# A helical minibinder against nuclear transport factor 2

The starting design was a 71-residue minibinder with two helices, modelled against nuclear transport factor 2 from Schizosaccharomyces pombe. All structures and binding outcomes described here were computed rather than measured.

Target sequence: MADYNALATQFTQFYYQTFDSDRSQLSSLYREESMLSFEGAQLQGTKAIVEKLVSLPFQRVQHRISTLDAQPTGTTGSVIVMVTGELLLDEEQMAQRYSQVFHLVNNNGNYYVLNDLFRLNYG

Starting binder sequence: NNLNEALREEVKRIYRRIRRPLRRMLRAVRAIRRAAGGGGENEEEFEEIEEAIEAMLRRLLRVMIYLHAQL

The two are predicted to dock like this:
Amino acid sequence: MADYNALATQFTQFYYQTFDSDRSQLSSLYREESMLSFEGAQLQGTKAIVEKLVSLPFQRVQHRISTLDAQPTGTTGSVIVMVTGELLLDEEQMAQRYSQVFHLVNNNGNYYVLNDLFRLNYG
Amino acid sequence: NNLNEALREEVKRIYRRIRRPLRRMLRAVRAIRRAAGGGGENEEEFEEIEEAIEAMLRRLLRVMIYLHAQL
């Protein structure tokens, strides 16, 4: 019986570690059916998603998780994850707050992101 | 493509042109507060000004990222 909270935490930490180190390496976590919504811009497929992330206008980034909530999405082992946190971008002193949702799908013990929703928070 | 790339570069250029004077103003306000030693008659007003400039800078970066993302 998988602990969906532990899974969500481990996956999200790995995702951000990879993102912050070299986000071009994220391609193995997305599939052709995957979708990303980034500030409302919708992308589908591994190539489009990774190209968008690489094109984002910062060279250095650090994600810091503030809260993480997870739930199973049915009986197949899939998990939805909601993250709130902070981004430290380039040399900026002030962090940006963000929210992100991952829908993680289990493919024979290997998880990938089917849906990814990202927003910088207003306010 | 080349048009979208050019537009993304223009958004970043405009962002930097707006950010620079705001950063200079922030440094000036901080320097004024340091020189007053935190106890000046207008300390509360300078604190509010510093916070306002910081909020402007945070909002500006978010807007730049948003516009960049649409391209």

The binder's second helix supplied most of the interface. Its Glu54 and Leu57 lay against target Met94, its Leu61 against target Leu89, Glu92 and Gln96, and its Ile65 against target Phe38 and Leu120. Binder Met64 and His68 met target Pro57. From the first helix, Tyr15, Arg19 and Arg23 reached target Glu92.

## The second helix and its polar borders

In the first step, R62Y+M64I+Y66K+Q70N yielded a binder predicted to grip the target less firmly than the running best, the starting design. Binder Arg62 had lain against target Leu120 and Tyr122 and hydrogen-bonded to the Leu120 backbone, while binder Tyr66 and Gln70 had engaged target Glu39. Disturbing these together plausibly loosened the helix, but the variant could not be placed reliably, and no single swap could be blamed.

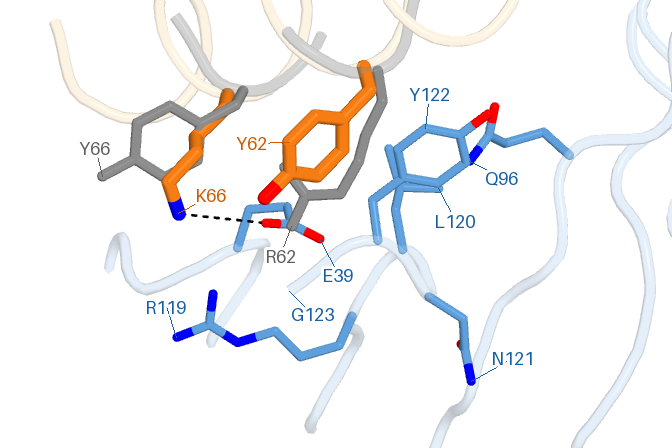
R62Y and Y66K near target Glu39, Leu120 and Tyr122, with old side chains gray, new ones orange and target residues blue. In every panel, a dashed line is a polar contact in that particular model; a bond that most other predictions lack is treated as absent in the text.

For R23K+F46L, predicted binding was about unchanged. Lysine kept the charge of binder Arg23 but lost its salt bridge to target Glu92, and binder position 46 made no lasting contact with either side chain. The bridge appeared dispensable, though new contacts from binder Arg58 and Arg59 may have compensated. Like all ties and losses, this variant was set aside.

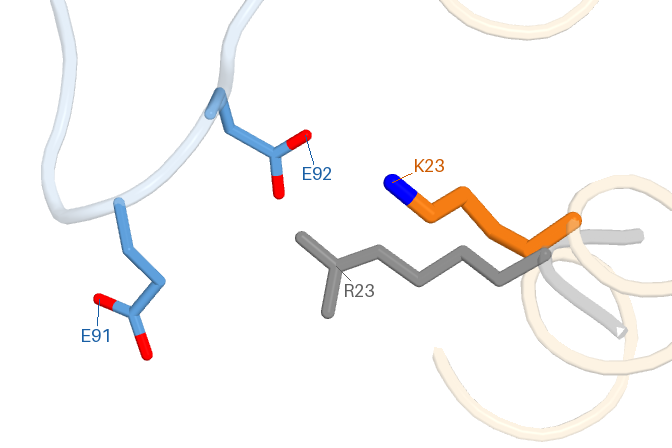
R23K beside target Glu91 and Glu92.

When L71I was assessed, the binder was predicted to perform like the running best. Its terminal leucine had only grazed target Lys52, and isoleucine found no stable partner, so little seemed to depend on this residue.

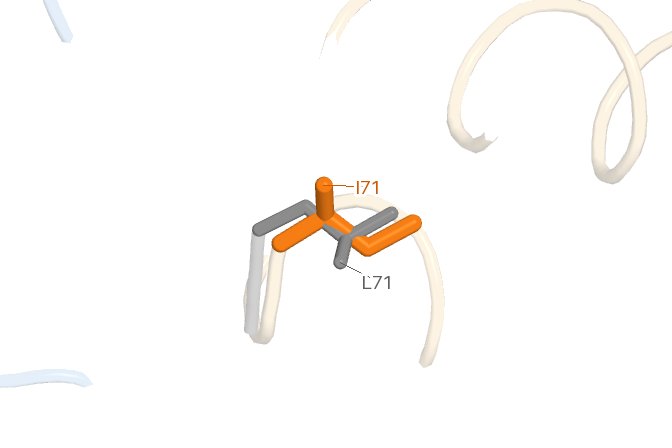
L71I, with no target residue near enough to be drawn.

The binder bearing L61Q also matched the running best in the prediction. Glutamine gave up leucine's packing against target Leu89 and Glu92 but hydrogen-bonded to target Gln96. With both nonpolar and polar neighbours, this position could apparently trade one kind of contact for the other.

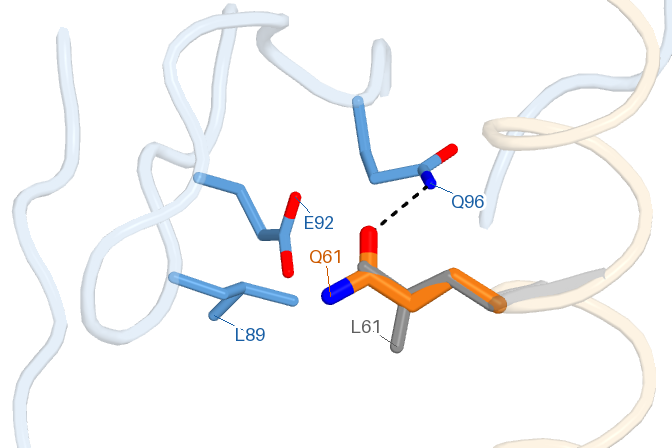
L61Q among target Leu89, Glu92 and Gln96.

## The patches around target Pro57 and Met94

For A52D+E54L+M64L+H68F, the computed call was better, and this became the running best. Binder Leu54 replaced a charged side chain against target Met94, plausibly a better match for that nonpolar surface. Binder Leu64 and Phe68 still met target Pro57, Phe68 added a backbone hydrogen bond to target Lys52, and binder Asp52 stayed out of contact. Binder Ile65 now reached Pro57 too, while binder Tyr15 and Arg23 lost their bonds to target Glu92. The gain belonged to the swaps as a group.

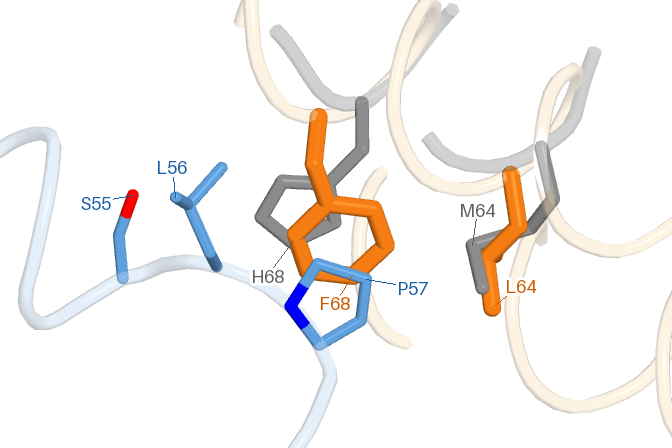
H68F and M64L beside target Ser55, Leu56 and Pro57.

R8N+R23N+L54W+R58M yielded a binder expected to hold the target far less firmly than the running best. Binder Arg8 had sat near the like charge of target Lys52, and binder Arg23 had only brushed target Glu92. Binder Leu54 and Arg58 had both covered target Met94, where a bulky tryptophan may have been hard to fit. No dependable model of the complex was available to test that idea.

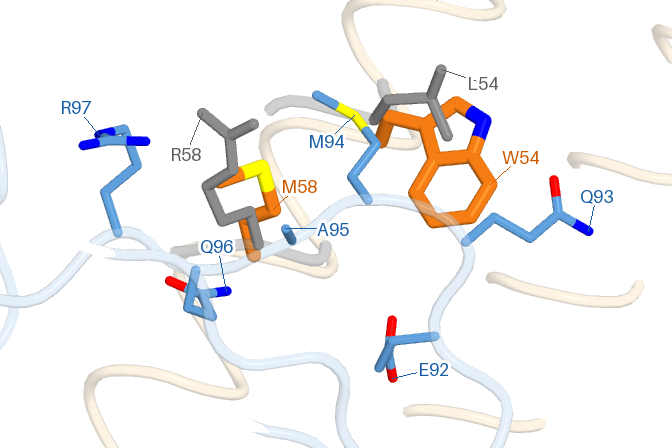
R58M and L54W near target Gln93, Met94, Ala95 and Gln96.

With M25S+F46L, the binding prediction stayed level with the running best. Neither binder position held the target before or after, which probably explained why even a change from methionine to small, polar serine mattered little.

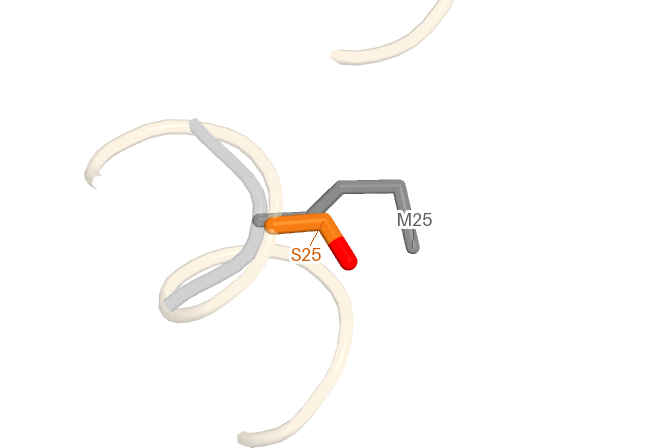
M25S, with no target residue within drawing distance.

Assessed alone, R58M was predicted to perform like the running best. Methionine lost arginine's hydrogen bond to the backbone of target Ala95, but it still covered target Met94 and kept the backbone hydrogen bond to target Gln96. A long side chain seemed sufficient here without the charge, and this swap alone did not account for the earlier large loss.

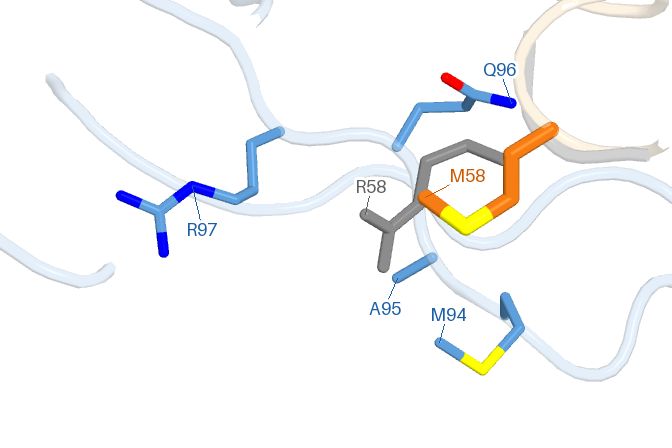
R58M beside target Met94, Ala95, Gln96 and Arg97.

## The middle of the interface and its flanks

The binder bearing E48K+L61M slightly outperformed the running best in the prediction and took its place. Binder Lys48 made no steady contact, while binder Met61 met target Leu89 and Glu92 as leucine had. Binder Ile65 gained target Phe58, although binder Arg19 lost its salt bridge to Glu92. Flexible methionine may have let the helix settle, but its effect was not separated from that of the charge reversal.

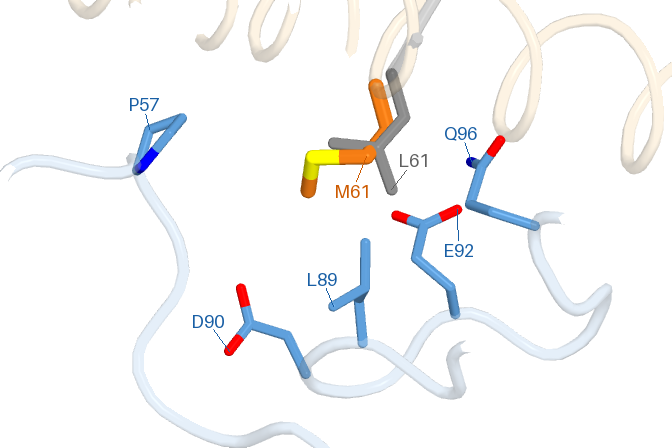
L61M near target Leu89, Glu92 and Gln96.

For L54I+Y66W, the computed call was worse. Binder Leu54 had rested on target Gln93 and Met94, whereas isoleucine scarcely reached Met94, and binder Arg58 lost its packing there too. Binder Trp66 met target Glu39 more fully than tyrosine had, and binder Arg19 gained salt bridges. Poorer coverage of Met94 by isoleucine, which branches close to the backbone, was a plausible cause, though tryptophan could not be excluded.

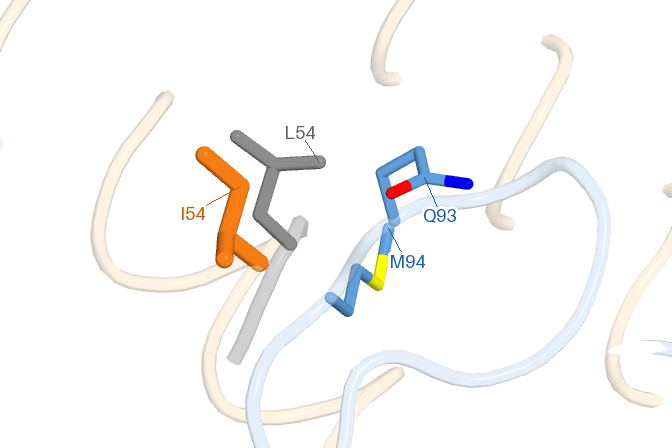
L54I beside target Gln93 and Met94.

R17A+R59D+M61Q+F68M yielded a binder predicted to grip about as firmly as the running best. Binder Gln61 kept contact with target Leu89 and again hydrogen-bonded to target Gln96. Binder Met68 stayed on target Pro57 but let go of target Leu56 and Lys52, while binder positions 17 and 59 remained without steady partners. New salt bridges from binder Arg19 to target Glu91 and Glu92 may have offset the losses.

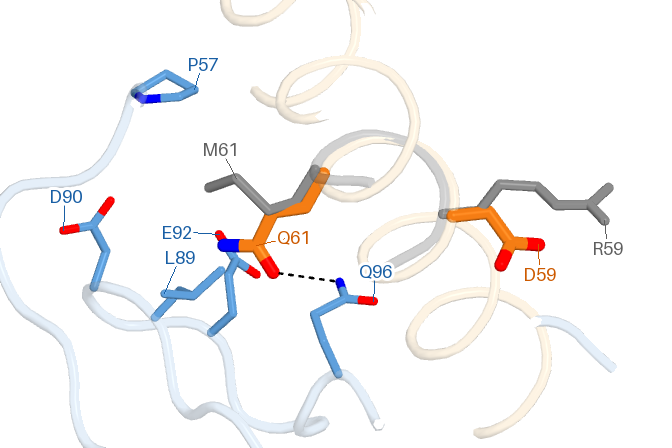
M61Q and R59D, shown with target Leu89, Glu92 and Gln96.

For L71I, now made on the newer running best, predicted binding was again about unchanged. Both side chains merely skimmed target Lys52, consistent with a binder terminus that contributed little.

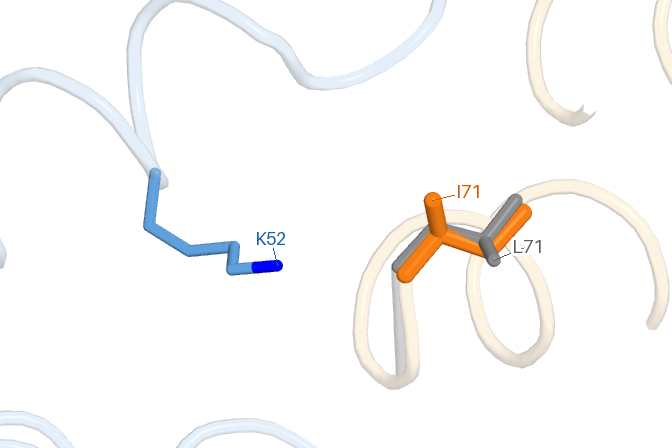
L71I near target Lys52.

When the reversal F68H was assessed, the modelled binder performed like the running best. Histidine lost contact with target Leu56 but kept the packing against target Pro57 and the backbone hydrogen bond to target Lys52. Either ring could apparently cover the proline, suggesting that phenylalanine was not needed to sustain the earlier group's gain.

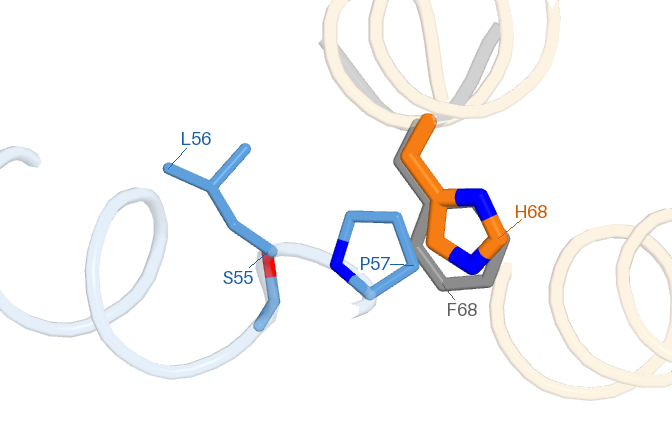
F68H beside target Ser55, Leu56 and Pro57.

The binder bearing M61Y+I65M was predicted to underperform the running best. Its Tyr61 reached target Phe58, Leu89, Gln96 and Leu120, but its Met65 lacked isoleucine's contact with target Phe38. Further along, binder Leu54 left target Met94, and binder Arg58 lost its backbone hydrogen bond to Gln96. The larger ring may have shifted the helix, or methionine may have filled isoleucine's site poorly.

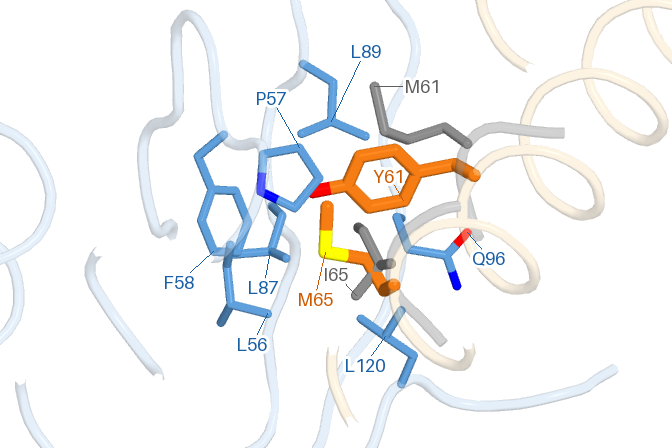
I65M and M61Y among target Pro57, Phe58, Leu89, Gln96 and Leu120.

## The edges of the interface and the loops

For E51Y, the computed call was better, and the swap was carried forward. Binder Glu51 had hardly reached target Met94, whereas tyrosine lay against it. Binder Arg19 also gained a salt bridge to target Glu91. Aromatic rings pair well with the sulfur-containing side chain of methionine, so fuller coverage of Met94 was the likely reason this single swap helped.

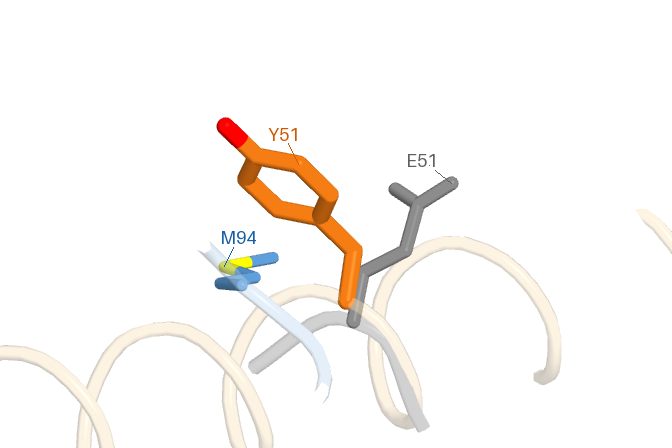
E51Y beside target Met94.

Y51E+L54K+A69N+Q70H yielded a binder predicted to grip far less firmly than the running best. Charged residues replaced binder Tyr51 and Leu54, which had covered target Met94. Larger asparagine replaced binder Ala69, which had fitted against target Phe38, and histidine replaced binder Gln70, which had bonded to the backbone of target Glu39. Either end could have caused the loss, and the variant's placement was too uncertain to tell.

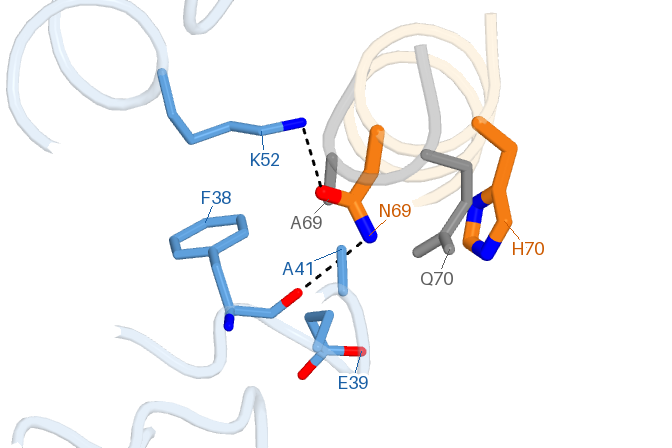
A69N and Q70H near target Phe38, Glu39, Ala41 and Lys52.

With N1S+G38A, predicted binding was essentially unchanged. Both swaps lay in binder loops that had no persistent contact with the target before or after.

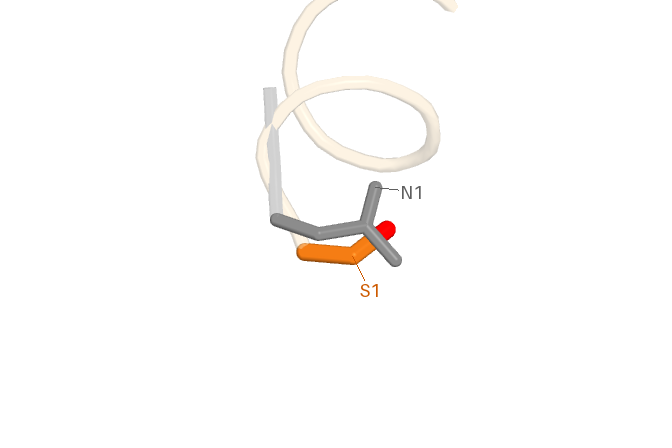
N1S, with no target residue close enough to show.

## The interface as a whole

The overall best design carried E48K+E51Y+A52D+E54L+L61M+M64L+H68F. It was predicted to bind far better than the starting design, with moderate confidence in its modelled interface.

Final binder sequence: NNLNEALREEVKRIYRRIRRPLRRMLRAVRAIRRAAGGGGENEEEFEKIEYDILAMLRRLMRVLIYLFAQL

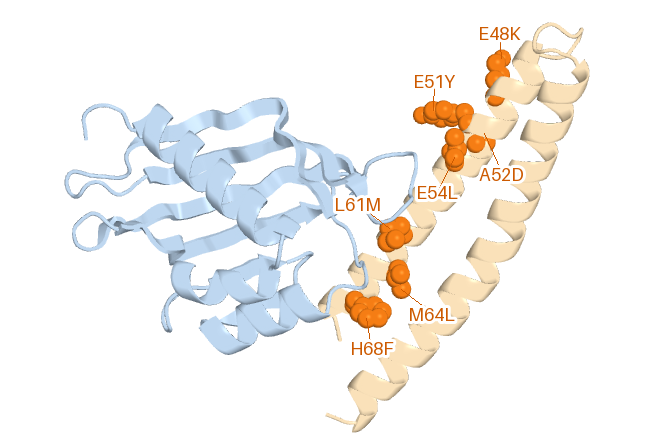
The whole final complex, with the target pale blue, the binder pale orange and side chains that differ from the start as orange spheres.

The predictions favored a helix that covered target Met94 with aromatic and aliphatic surface. Binder Tyr51 gave the clearest evidence, accompanied by Leu54 and a long side chain, arginine or methionine, at 58. In the middle, they favored a medium-sized residue at binder position 61, where methionine, leucine and glutamine all served, and Ile65 against target Phe38, Pro57, Phe58 and Leu120. Target Pro57 accepted phenylalanine, histidine or methionine at binder position 68. Binder Arg62 and Gln70 supplied hydrogen bonds to the target backbone and small Ala69 fitted against target Phe38, though none was varied alone.

Salt bridges to target Glu91 and Glu92 came and went without tracking the outcome, and loop swaps made little difference. The predictions disfavored combinations that put tryptophan, isoleucine or lysine at binder position 54, paired Tyr61 with Met65, or replaced binder Arg62, Ala69 or Gln70.